The surface this binder covers is a strand edge on the target, flanked on one side by a helix and on the other by a basic, glycine-containing loop. The target is a VOC family protein from Actinomycetes, and the binder is a 73-residue minibinder that lays a strand of its own along that edge and a helix across the neighboring hydrophobic patch. Every pose and every verdict on binding here came out of structure prediction; nothing was measured at the bench.

Target sequence: MVVVEQSPDLSADHHDRRRPGLNHLAFHVADRAALDSLTAEAPAHGWRLLHPDRHPHAGGEGHVAAYLEDEAGYEVELVAASTPRP

Starting binder sequence: PPLAERPDGTRPWRLLLRRGDRVREFPAEATVVDGEVVITATLPEDAARAALIALARHGPRLDDEDNSIELTN

Computed backbone of the complex, before any changes:
Amino acid sequence: MVVVEQSPDLSADHHDRRRPGLNHLAFHVADRAALDSLTAEAPAHGWRLLHPDRHPHAGGEGHVAAYLEDEAGYEVELVAASTPRP
Amino acid sequence: PPLAERPDGTRPWRLLLRRGDRVREFPAEATVVDGEVVITATLPEDAARAALIALARHGPRLDDEDNSIELTN
């Protein structure tokens, strides 16, 4: 019961296919040090780093992130941001 | 604190993270872009680690005994 409310109750009768399953999660962490620590540990927990040649800027120059994929094909993004809220 | 739906259609969600006897709750947002659902949450490092462990070791599951993550709104 990990992703969304986890209910494939989106039968076709509602256009409720808006949640057929989670496409990916993004975890914003406090700083680069946290992102680096998690990225270094991630392979031991079954995650592999996507785009290692562009890490940590695979999402763009102003975006510091690690893109991870587990063995089931789920993608998680770790984002180092100081304060994304206004 | 987020108190209203955003103009871009995002909805407030909560991420519940269980580690043994402890449950931690974090605000989250669901965004739909081109038919893809992306859920974002701000997590301290230890919570993010626990979430990665729960997601990977059990795969996409509804339930988990010792480590689990739940998204709800």
């Amino acid at each position: 019961m990990v992703v969304v409310e986890q209910s494939p109750d989106l039968s076709a009768d509602h256009h409720d296919r808006r949640r057929p399953g989670l496409n990916h999660l993004a975890f914003h962490v406090a700083d680069r040090a946290a992102l680096d620590s998690l990225t270094a540990e991630a392979p031991a927990h079954g995650w592999r780093l996507l785009h290692p040649d562009r890490h940590p800027h695979a999402g763009g120059e102003g975006h510091v992130a690690a893109y991870l994929e587990d063995e089931a094909g789920y993608e998680v993004e770790l984002v180092a941001a100081s304060t994304p809220r206004p | 604190p987020p108190l209203a739906e955003r103009p871009d259609g995002t909805r407030p969600w909560r991420l519940l993270l269980r580690r043994g006897d402890r449950v931690r709750e974090f605000p989250a947002e669901a965004t739909v872009v081109d038919g893809e659902v992306v859920i974002t949450a701000t997590l301290p490092e230890d919570a993010a680690r626990a979430a990665l462990i729960a997601l990977a070791r059990h795969g996409p599951r509804l339930d988990d005994e010792d480590n689990s993550i739940e998204l709800t709104n």

On the target, the strand edge runs from His24 to Val29, the helix offers Ala34, Ser37, Leu38, Glu41 and His45, and the loop spans Arg17 to Asn23. Trp47 and Tyr74 add aromatic surface. In the starting model, binder strand 3 (residues 36 to 43) paired backbone to backbone with the target strand, while binder helix 1 set Leu52 and Leu55 against the hydrophobic patch and Arg49 in a salt bridge with target Glu41. Each variant below was compared with the parent, the best design so far, and replaced it only if predicted to bind better.

The first variant combined V37I, L43Y, R61K and D63M. In the parent, Val37 on strand 3 shared backbone hydrogen bonds with target Asn23 and His24, and Leu43, at the end of that strand, packed against Phe27 and paired with His28. Arg61 only grazed Met1, and Asp63 had no steady contact; both sit on strand 4. For this variant, the predicted binding affinity declined sharply, and the parent stayed. Tyr43 kept its predecessor's contacts and Lys61 gained a hydrogen bond to Gln6, but Ile37 lost the backbone pairing and rested on Leu22 and Leu25 instead. The binder shifted, and Ile39 lost its pairing with His24. The weakened strand pairing probably mattered, though four swaps together cannot say which one caused it.

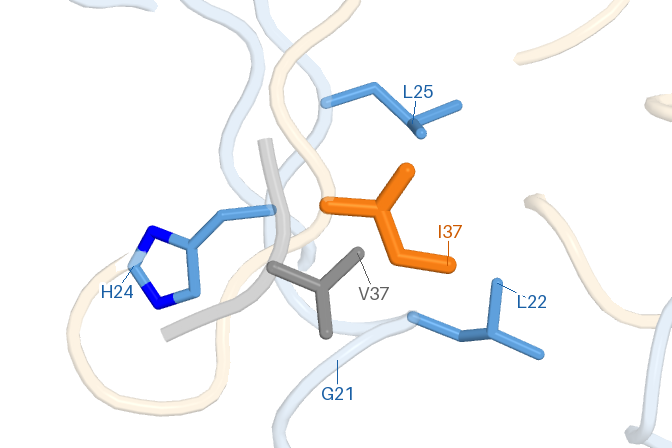
V37I on the binder, with the old side chain in gray, the new one in orange and target residues Gly21, Leu22, His24 and Leu25 in blue. Throughout, dashed lines are the polar contacts of just the one model drawn; the text goes by what most predictions agree on, which may be fewer bonds.

Next came V37S, A51S, R57K and R61N. Val37 again started with its backbone pairing to Asn23 and His24. Ala51, on helix 1, lay against target Phe27, Arg57 on the same helix touched nothing steadily, and Arg61 barely reached Met1. These four swaps on the target: a probable wash, by prediction, so the parent was kept. Ser37 still bonded to Asn23 through its backbone, and Ser51 still sat against Phe27. Both new serines are small, which may be why the interface tolerated them.

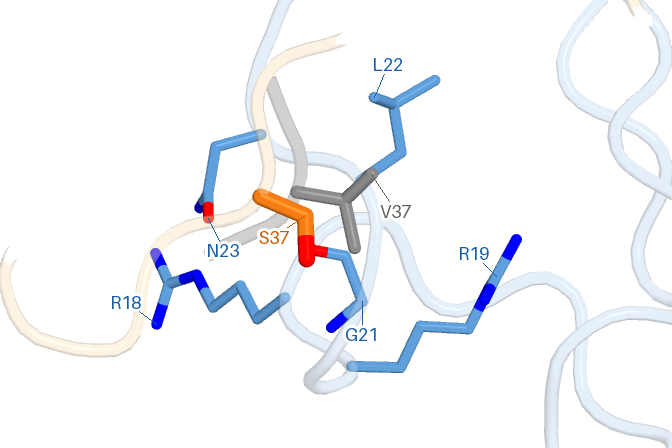
V37S on the binder, near target residues Arg18, Arg19, Gly21, Leu22 and Asn23.

R11Y was tried alone. Arg11, on strand 1, had no steady contact with the target. Basically, R11Y pushed predicted binding upward, and Tyr11 was carried forward into a new parent. The credit belongs to this one swap, but the contacts do not explain it: Tyr11 had no steady contact either. The pose shifted slightly, with Leu71 gaining Leu25 and Ala56 losing Trp47.

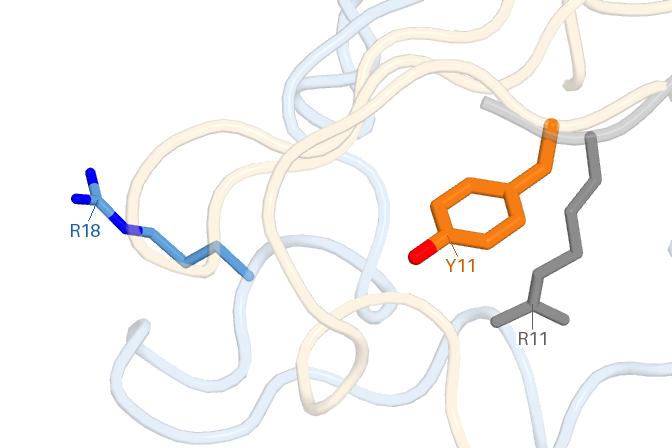
R11Y on the binder, with target residue Arg18 shown.

T40E was also a single swap. Thr40 sits mid-strand 3, where it rested on target Ala26 and His28. T40E vs. the parent: equivalent, as modelled, and Thr40 was retained. Glu40 still lay against Ala26 and now made a hydrogen bond to His28. One contact with the histidine had probably just replaced another.

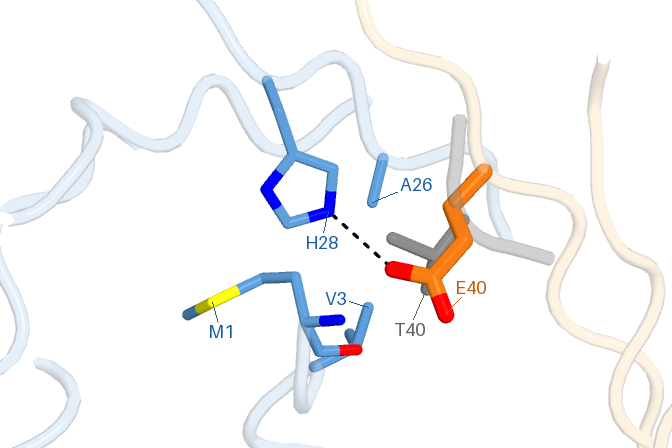
T40E on the binder, with target residues Met1, Val3, Ala26 and His28.

The following variant joined A41Y, L43M, R49M and L52M. Ala41 on strand 3 paired through its backbone with Ala26 and His28, and Leu43 packed against Phe27 and paired with His28. On helix 1, Arg49 held its salt bridge with Glu41, and Leu52 nestled among Trp47, Leu68 and Val76. Once these swaps were made, the predicted interaction with the target was badly undermined, and the parent stood. Tyr41 paired only with His28, and Met49 still touched Leu38 and Glu41 but could not form the salt bridge. Met52 kept Trp47 and gained Phe27, while Leu15 and Leu55 both came away from Phe27. Losing the charge at 49 likely hurt, but it was not tested separately from the other three swaps.

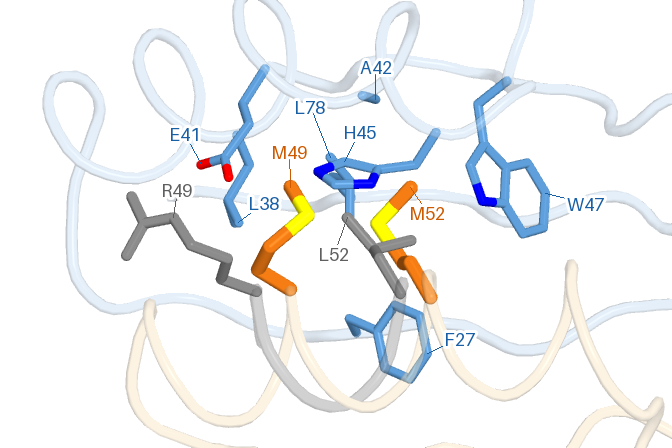
L52M and R49M on the binder helix, facing target residues Phe27, Leu38, Glu41, Ala42, His45, Trp47 and Leu78.

Then came E36F with A48S. Glu36, at the start of strand 3, barely met target Asn23; Ala48, on helix 1, rested on Leu38. This variant would presumably show stronger binding than the parent, according to the prediction, and both swaps were carried forward. Phe36 settled over Arg18, Arg19 and Pro20, and Ser48 kept Leu38. Nearby, Gly35 picked up backbone pairing with Gly21. A broad aromatic ring probably suits this loop of arginine side chains and proline better than a lightly engaged glutamate, although A48S came along and may have contributed.

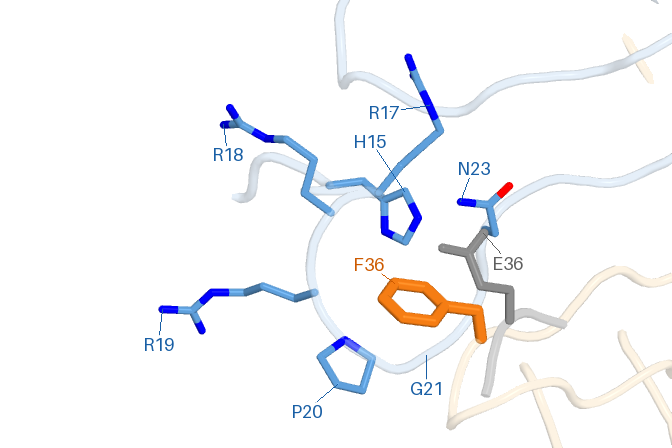
E36F on the binder, over target residues His15, Arg17, Arg18, Arg19, Pro20, Gly21 and Asn23.

A4E and I53V followed. Ala4, in a loop near the binder's start, just brushed Gly21, and Ile53, on helix 1, packed against target His45. For this variant, the predicted binding affinity declined, and by a large margin; the parent was unchanged. Val53 kept His45, while Glu4 had no steady contact. The more visible change was at Phe36, which left Arg19 and Pro20 for Asn23 as Gly35 lost its pairing with Gly21. That disturbance may account for the drop, but which swap set it off is unclear.

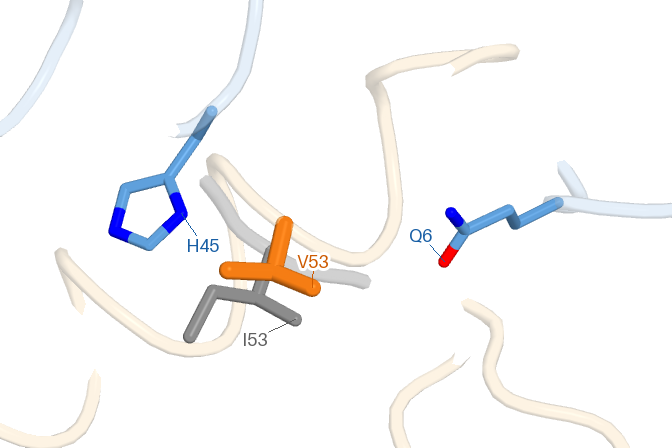
I53V on the binder helix, with target residues Gln6 and His45.

Another four-part variant carried F36Q, V38T, S48A and G59R. Phe36 covered Arg18, Arg19 and Pro20; Val38 on strand 3 touched His24; Ser48 touched Leu38; and Gly59, in a loop, barely met Tyr74. The four swaps on the target: a probable impairment, as predicted, and the parent stayed. Gln36 turned to Asn23 with a hydrogen bond and left the arginines and proline. Thr38 and Ala48 kept their neighbors. Arg59 bonded to the backbone of Arg18, yet sat close to the like charges of Arg18 and Arg19, a probable cost.

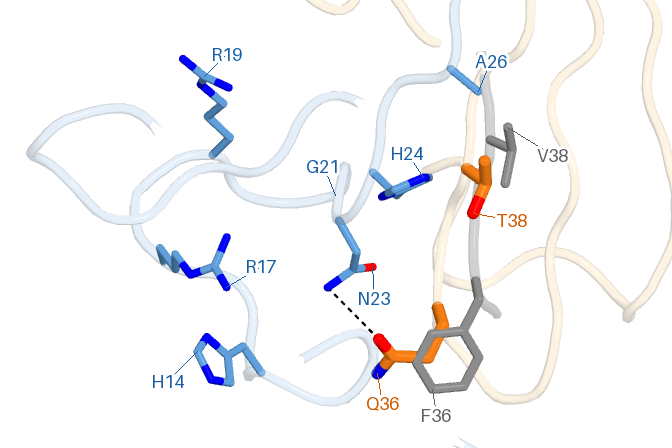
F36Q and V38T on binder strand 3, with target residues His14, Arg17, Arg19, Gly21, Asn23, His24 and Ala26.

T40S was tested alone. Thr40 by now packed only on Ala26. Basically, T40S pushed predicted binding nowhere, and threonine stayed in the parent. Ser40 kept Ala26, and the only other changes were small: Ile39 gained Leu22 as Val37 lost it. Two small hydroxyl-bearing residues appear interchangeable here.

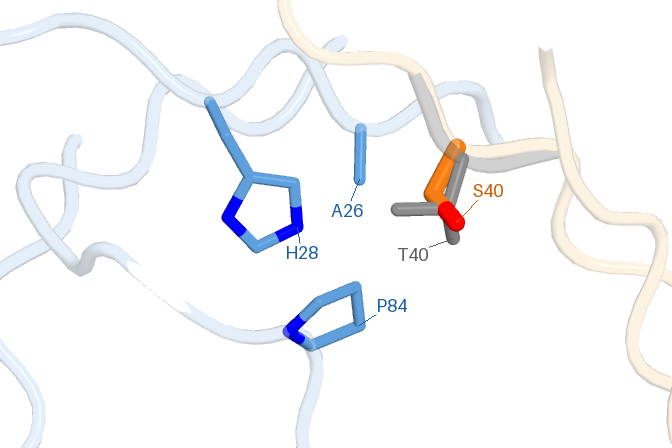
T40S on the binder, near target residues Ala26, His28 and Pro84.

F36L, A41V, L43S and E45M were made together. Phe36 covered the arginines and proline, Ala41 paired with Ala26 and His28, and Leu43 packed against Phe27 and paired with His28. Glu45, on helix 1, touched Ala34 and Leu38 and hydrogen-bonded to Ser37, though it lay near the like charge of Glu41. The four swaps vs. the parent: far weaker, by prediction, and none was kept. Leu36 only skimmed the loop, Val41 lost its pairing with His28, Ser43 had no steady contact, and Met45 moved to Val29. The small, polar serine probably could not replace leucine beside Phe27, but the loss is shared among four swaps.

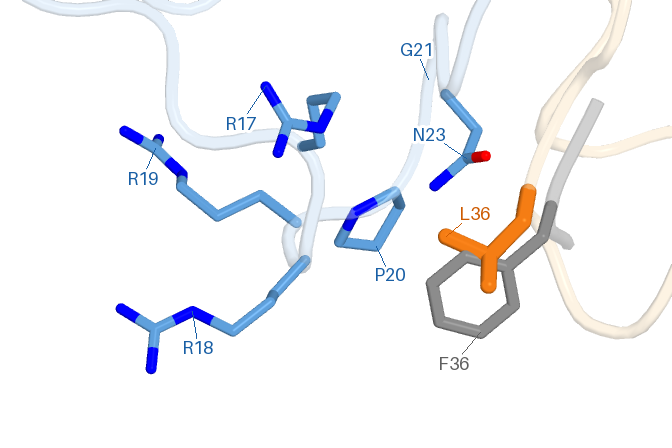
F36L on the binder, with target residues Arg17, Arg18, Arg19, Pro20, Gly21 and Asn23.

A4Q, E45A, R49K and L55I came next. Ala4 brushed Gly21, Glu45 held Ala34, Leu38 and Ser37, Arg49 bridged to Glu41, and Leu55, on helix 1, packed against Trp47 and Tyr74. Once these swaps were made, the interaction with the target was preserved as in the parent, at least in the model, so the parent was not replaced. Gln4 rested on Gly21, and Ala45 made only faint contact with the target helix. Lys49 kept the salt bridge, and Ile55 kept both aromatics while adding Leu25. Keeping a positive charge at 49 and a hydrophobic residue at 55 may explain the steadiness.

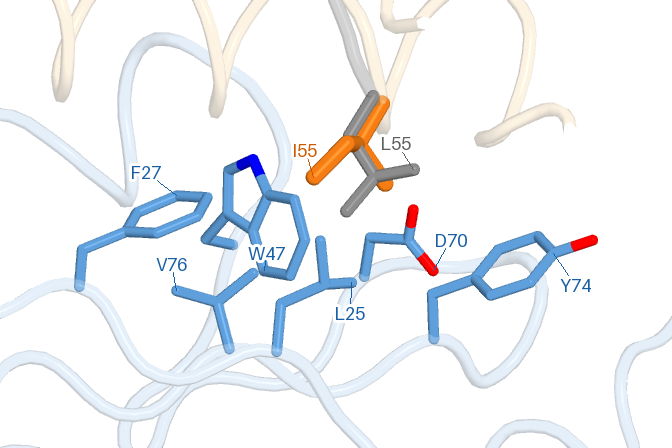
L55I on the binder helix, among target residues Leu25, Phe27, Trp47, Asp70, Tyr74 and Val76.

V37N was paired with S48K. Val37 now shared backbone hydrogen bonds with Gly21 and Asn23 and touched Gly21 and Leu22; Ser48 sat on Leu38. This variant would presumably show much weaker binding than the parent, on the computed ranking, and was set aside. Asn37 kept every one of valine's contacts. Lys48 reached the backbone of His28 and touched Val29 and Leu38, but the pose moved: Glu45 lost Ala34 and Ser37, and Leu43 lost its pairing with His28. The long, charged lysine may have crowded the helix contact, though the two swaps were not separated.

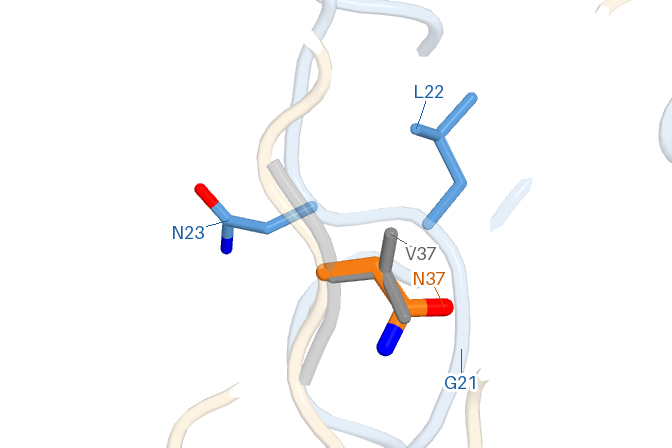
V37N on the binder, with target residues Gly21, Leu22 and Asn23.

G59Y was made alone. Gly59 only brushed target Tyr74. For the G59Y variant, the predicted binding affinity declined, and glycine stayed. Tyr59 did pack on Tyr74, but Leu55 left that same tyrosine for Leu25. The bulky newcomer probably displaced a contact already in place.

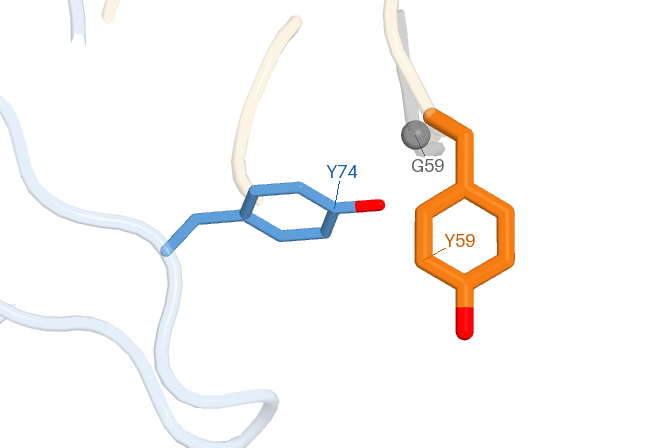
G59Y on the binder loop, beside target residue Tyr74.

E45H and I69L were combined. Glu45 touched Ala34 and Leu38, bonded to Ser37 and sat near Glu41, while Ile69, on strand 5, barely reached Leu22 and Leu25. E45H with I69L on the target: a probable wash, as modelled, and the parent remained. His45 kept only Leu38, and Leu69 settled on Leu25. Losing the bond to Ser37 may have been offset by removing a negative charge from beside Glu41.

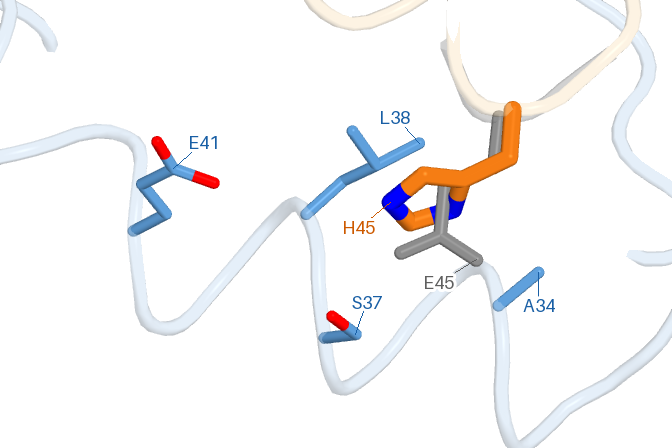
E45H on the binder helix, facing target residues Ala34, Ser37, Leu38 and Glu41.

I69T revisited strand 5 alone. Ile69 again had only its faint touch on Leu22 and Leu25. Basically, I69T pushed predicted binding nowhere, and isoleucine was kept. Thr69 made no steady contact, so this edge position probably carried little of the interface to begin with.

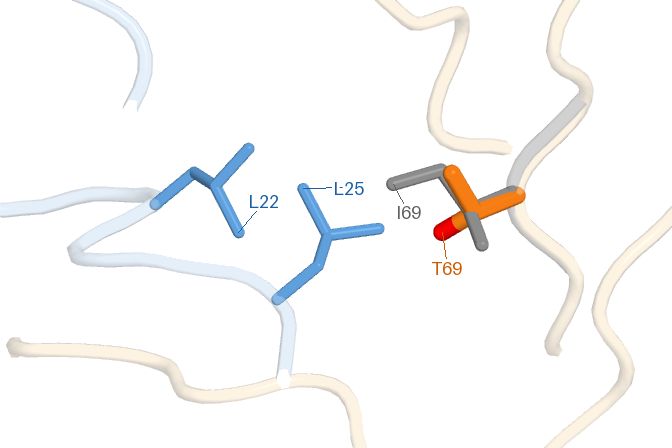
I69T on the binder, near target residues Leu22 and Leu25.

D21S, V37Y, T40S and L55I were joined in one variant. Asp21, in a loop, touched nothing steadily. Val37 paired with Gly21 and Asn23 and touched Leu22, Thr40 rested on Ala26, and Leu55 packed against Trp47 and Tyr74. The four swaps vs. the parent: stronger, by prediction, and all four were carried forward. Yet the new residues kept their predecessors' contacts, and Ser21 still had none, so the contacts do not explain the gain. T40S had made no difference alone; the credit stays with the group.

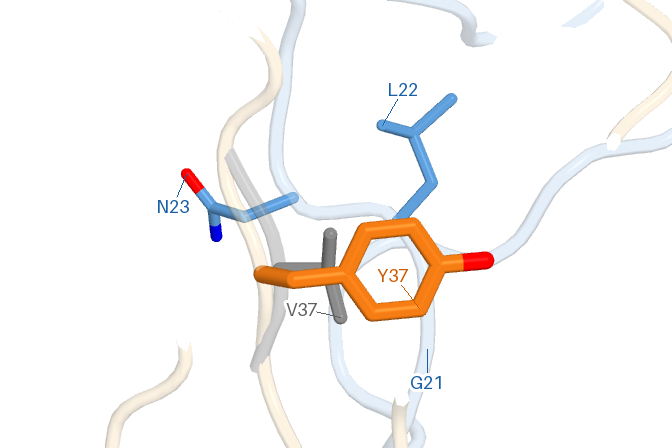
V37Y on the binder, with target residues Gly21, Leu22 and Asn23.

The last variant carried L15N, A41V, L43F and A51L. Leu15, on strand 1, barely touched Phe27; Ala41 paired with Ala26 and His28; Leu43 packed on Phe27 and paired with His28; and Ala51 lay against Phe27. Once these swaps were made, the predicted interaction was severely undermined, and the parent stood. The model gave no placement reliable enough for reading new contacts. Added bulk at 41, 43 and 51 may have been too much around Phe27, but that remains a guess.

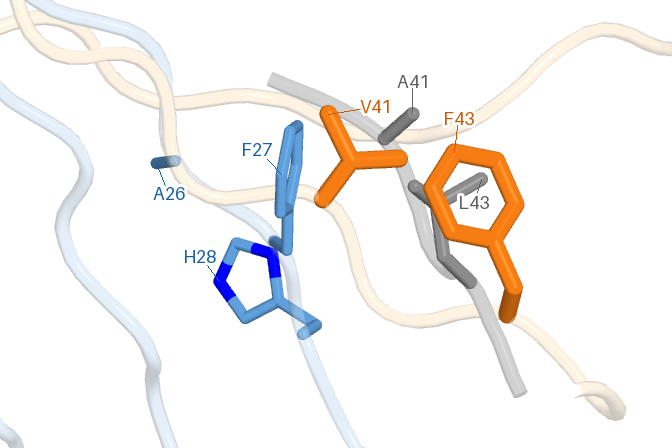
A41V and L43F, with the variant laid onto the earlier design's pose, near target residues Ala26, Phe27 and His28.

The overall best was therefore the parent from the D21S, V37Y, T40S and L55I variant, which also carries R11Y, E36F and A48S. It was predicted to bind far better than the starting design, with a confidently modelled interface.

Final binder sequence: PPLAERPDGTYPWRLLLRRGSRVREFPAEATVVDGFYVISATLPEDASRAALIAIARHGPRLDDEDNSIELTN

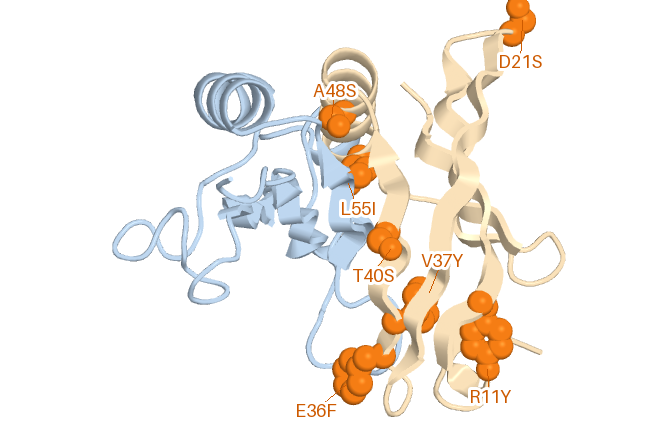
The whole final complex, with the target in pale blue, the binder in pale orange and the side chains that differ from the start as orange spheres.

What this target wants, as far as the predictions show, is first a binder strand that pairs cleanly with its own. Residues 35 to 43 carry that pairing along Gly21 to His28. At 36, the predictions favor phenylalanine over the Arg18, Arg19 and Pro20 loop; glutamine and leucine there came only in losing groups. Position 37 is less clear: tyrosine came in a winning group and serine in a neutral one, while isoleucine and asparagine came in losing ones. Position 40 tolerates threonine, serine or glutamate. Alanine at 41 and leucine at 43 are the cautious choices, since every replacement came in a group that lost, though none was tested alone.

On the helix, the predictions favor a positive charge at 49 to meet Glu41, and leucine or isoleucine at 55 against Trp47 and Tyr74. Small residues look safest at 48 and 51, and leucine at 52 and isoleucine at 53 are best left alone until tested singly. Glutamate at 45 seems dispensable, as alanine and histidine came in neutral groups. Glycine at 59 is worth keeping: tyrosine alone weakened predicted binding, and arginine, in a losing group, placed positive charge beside the target's arginines. Position 69 matters little, while tyrosine at 11 helped for reasons the contacts do not reveal. The main things to avoid are bulk where the fit is already close, more positive charge near the arginine loop, and any change that disturbs the strand pairing.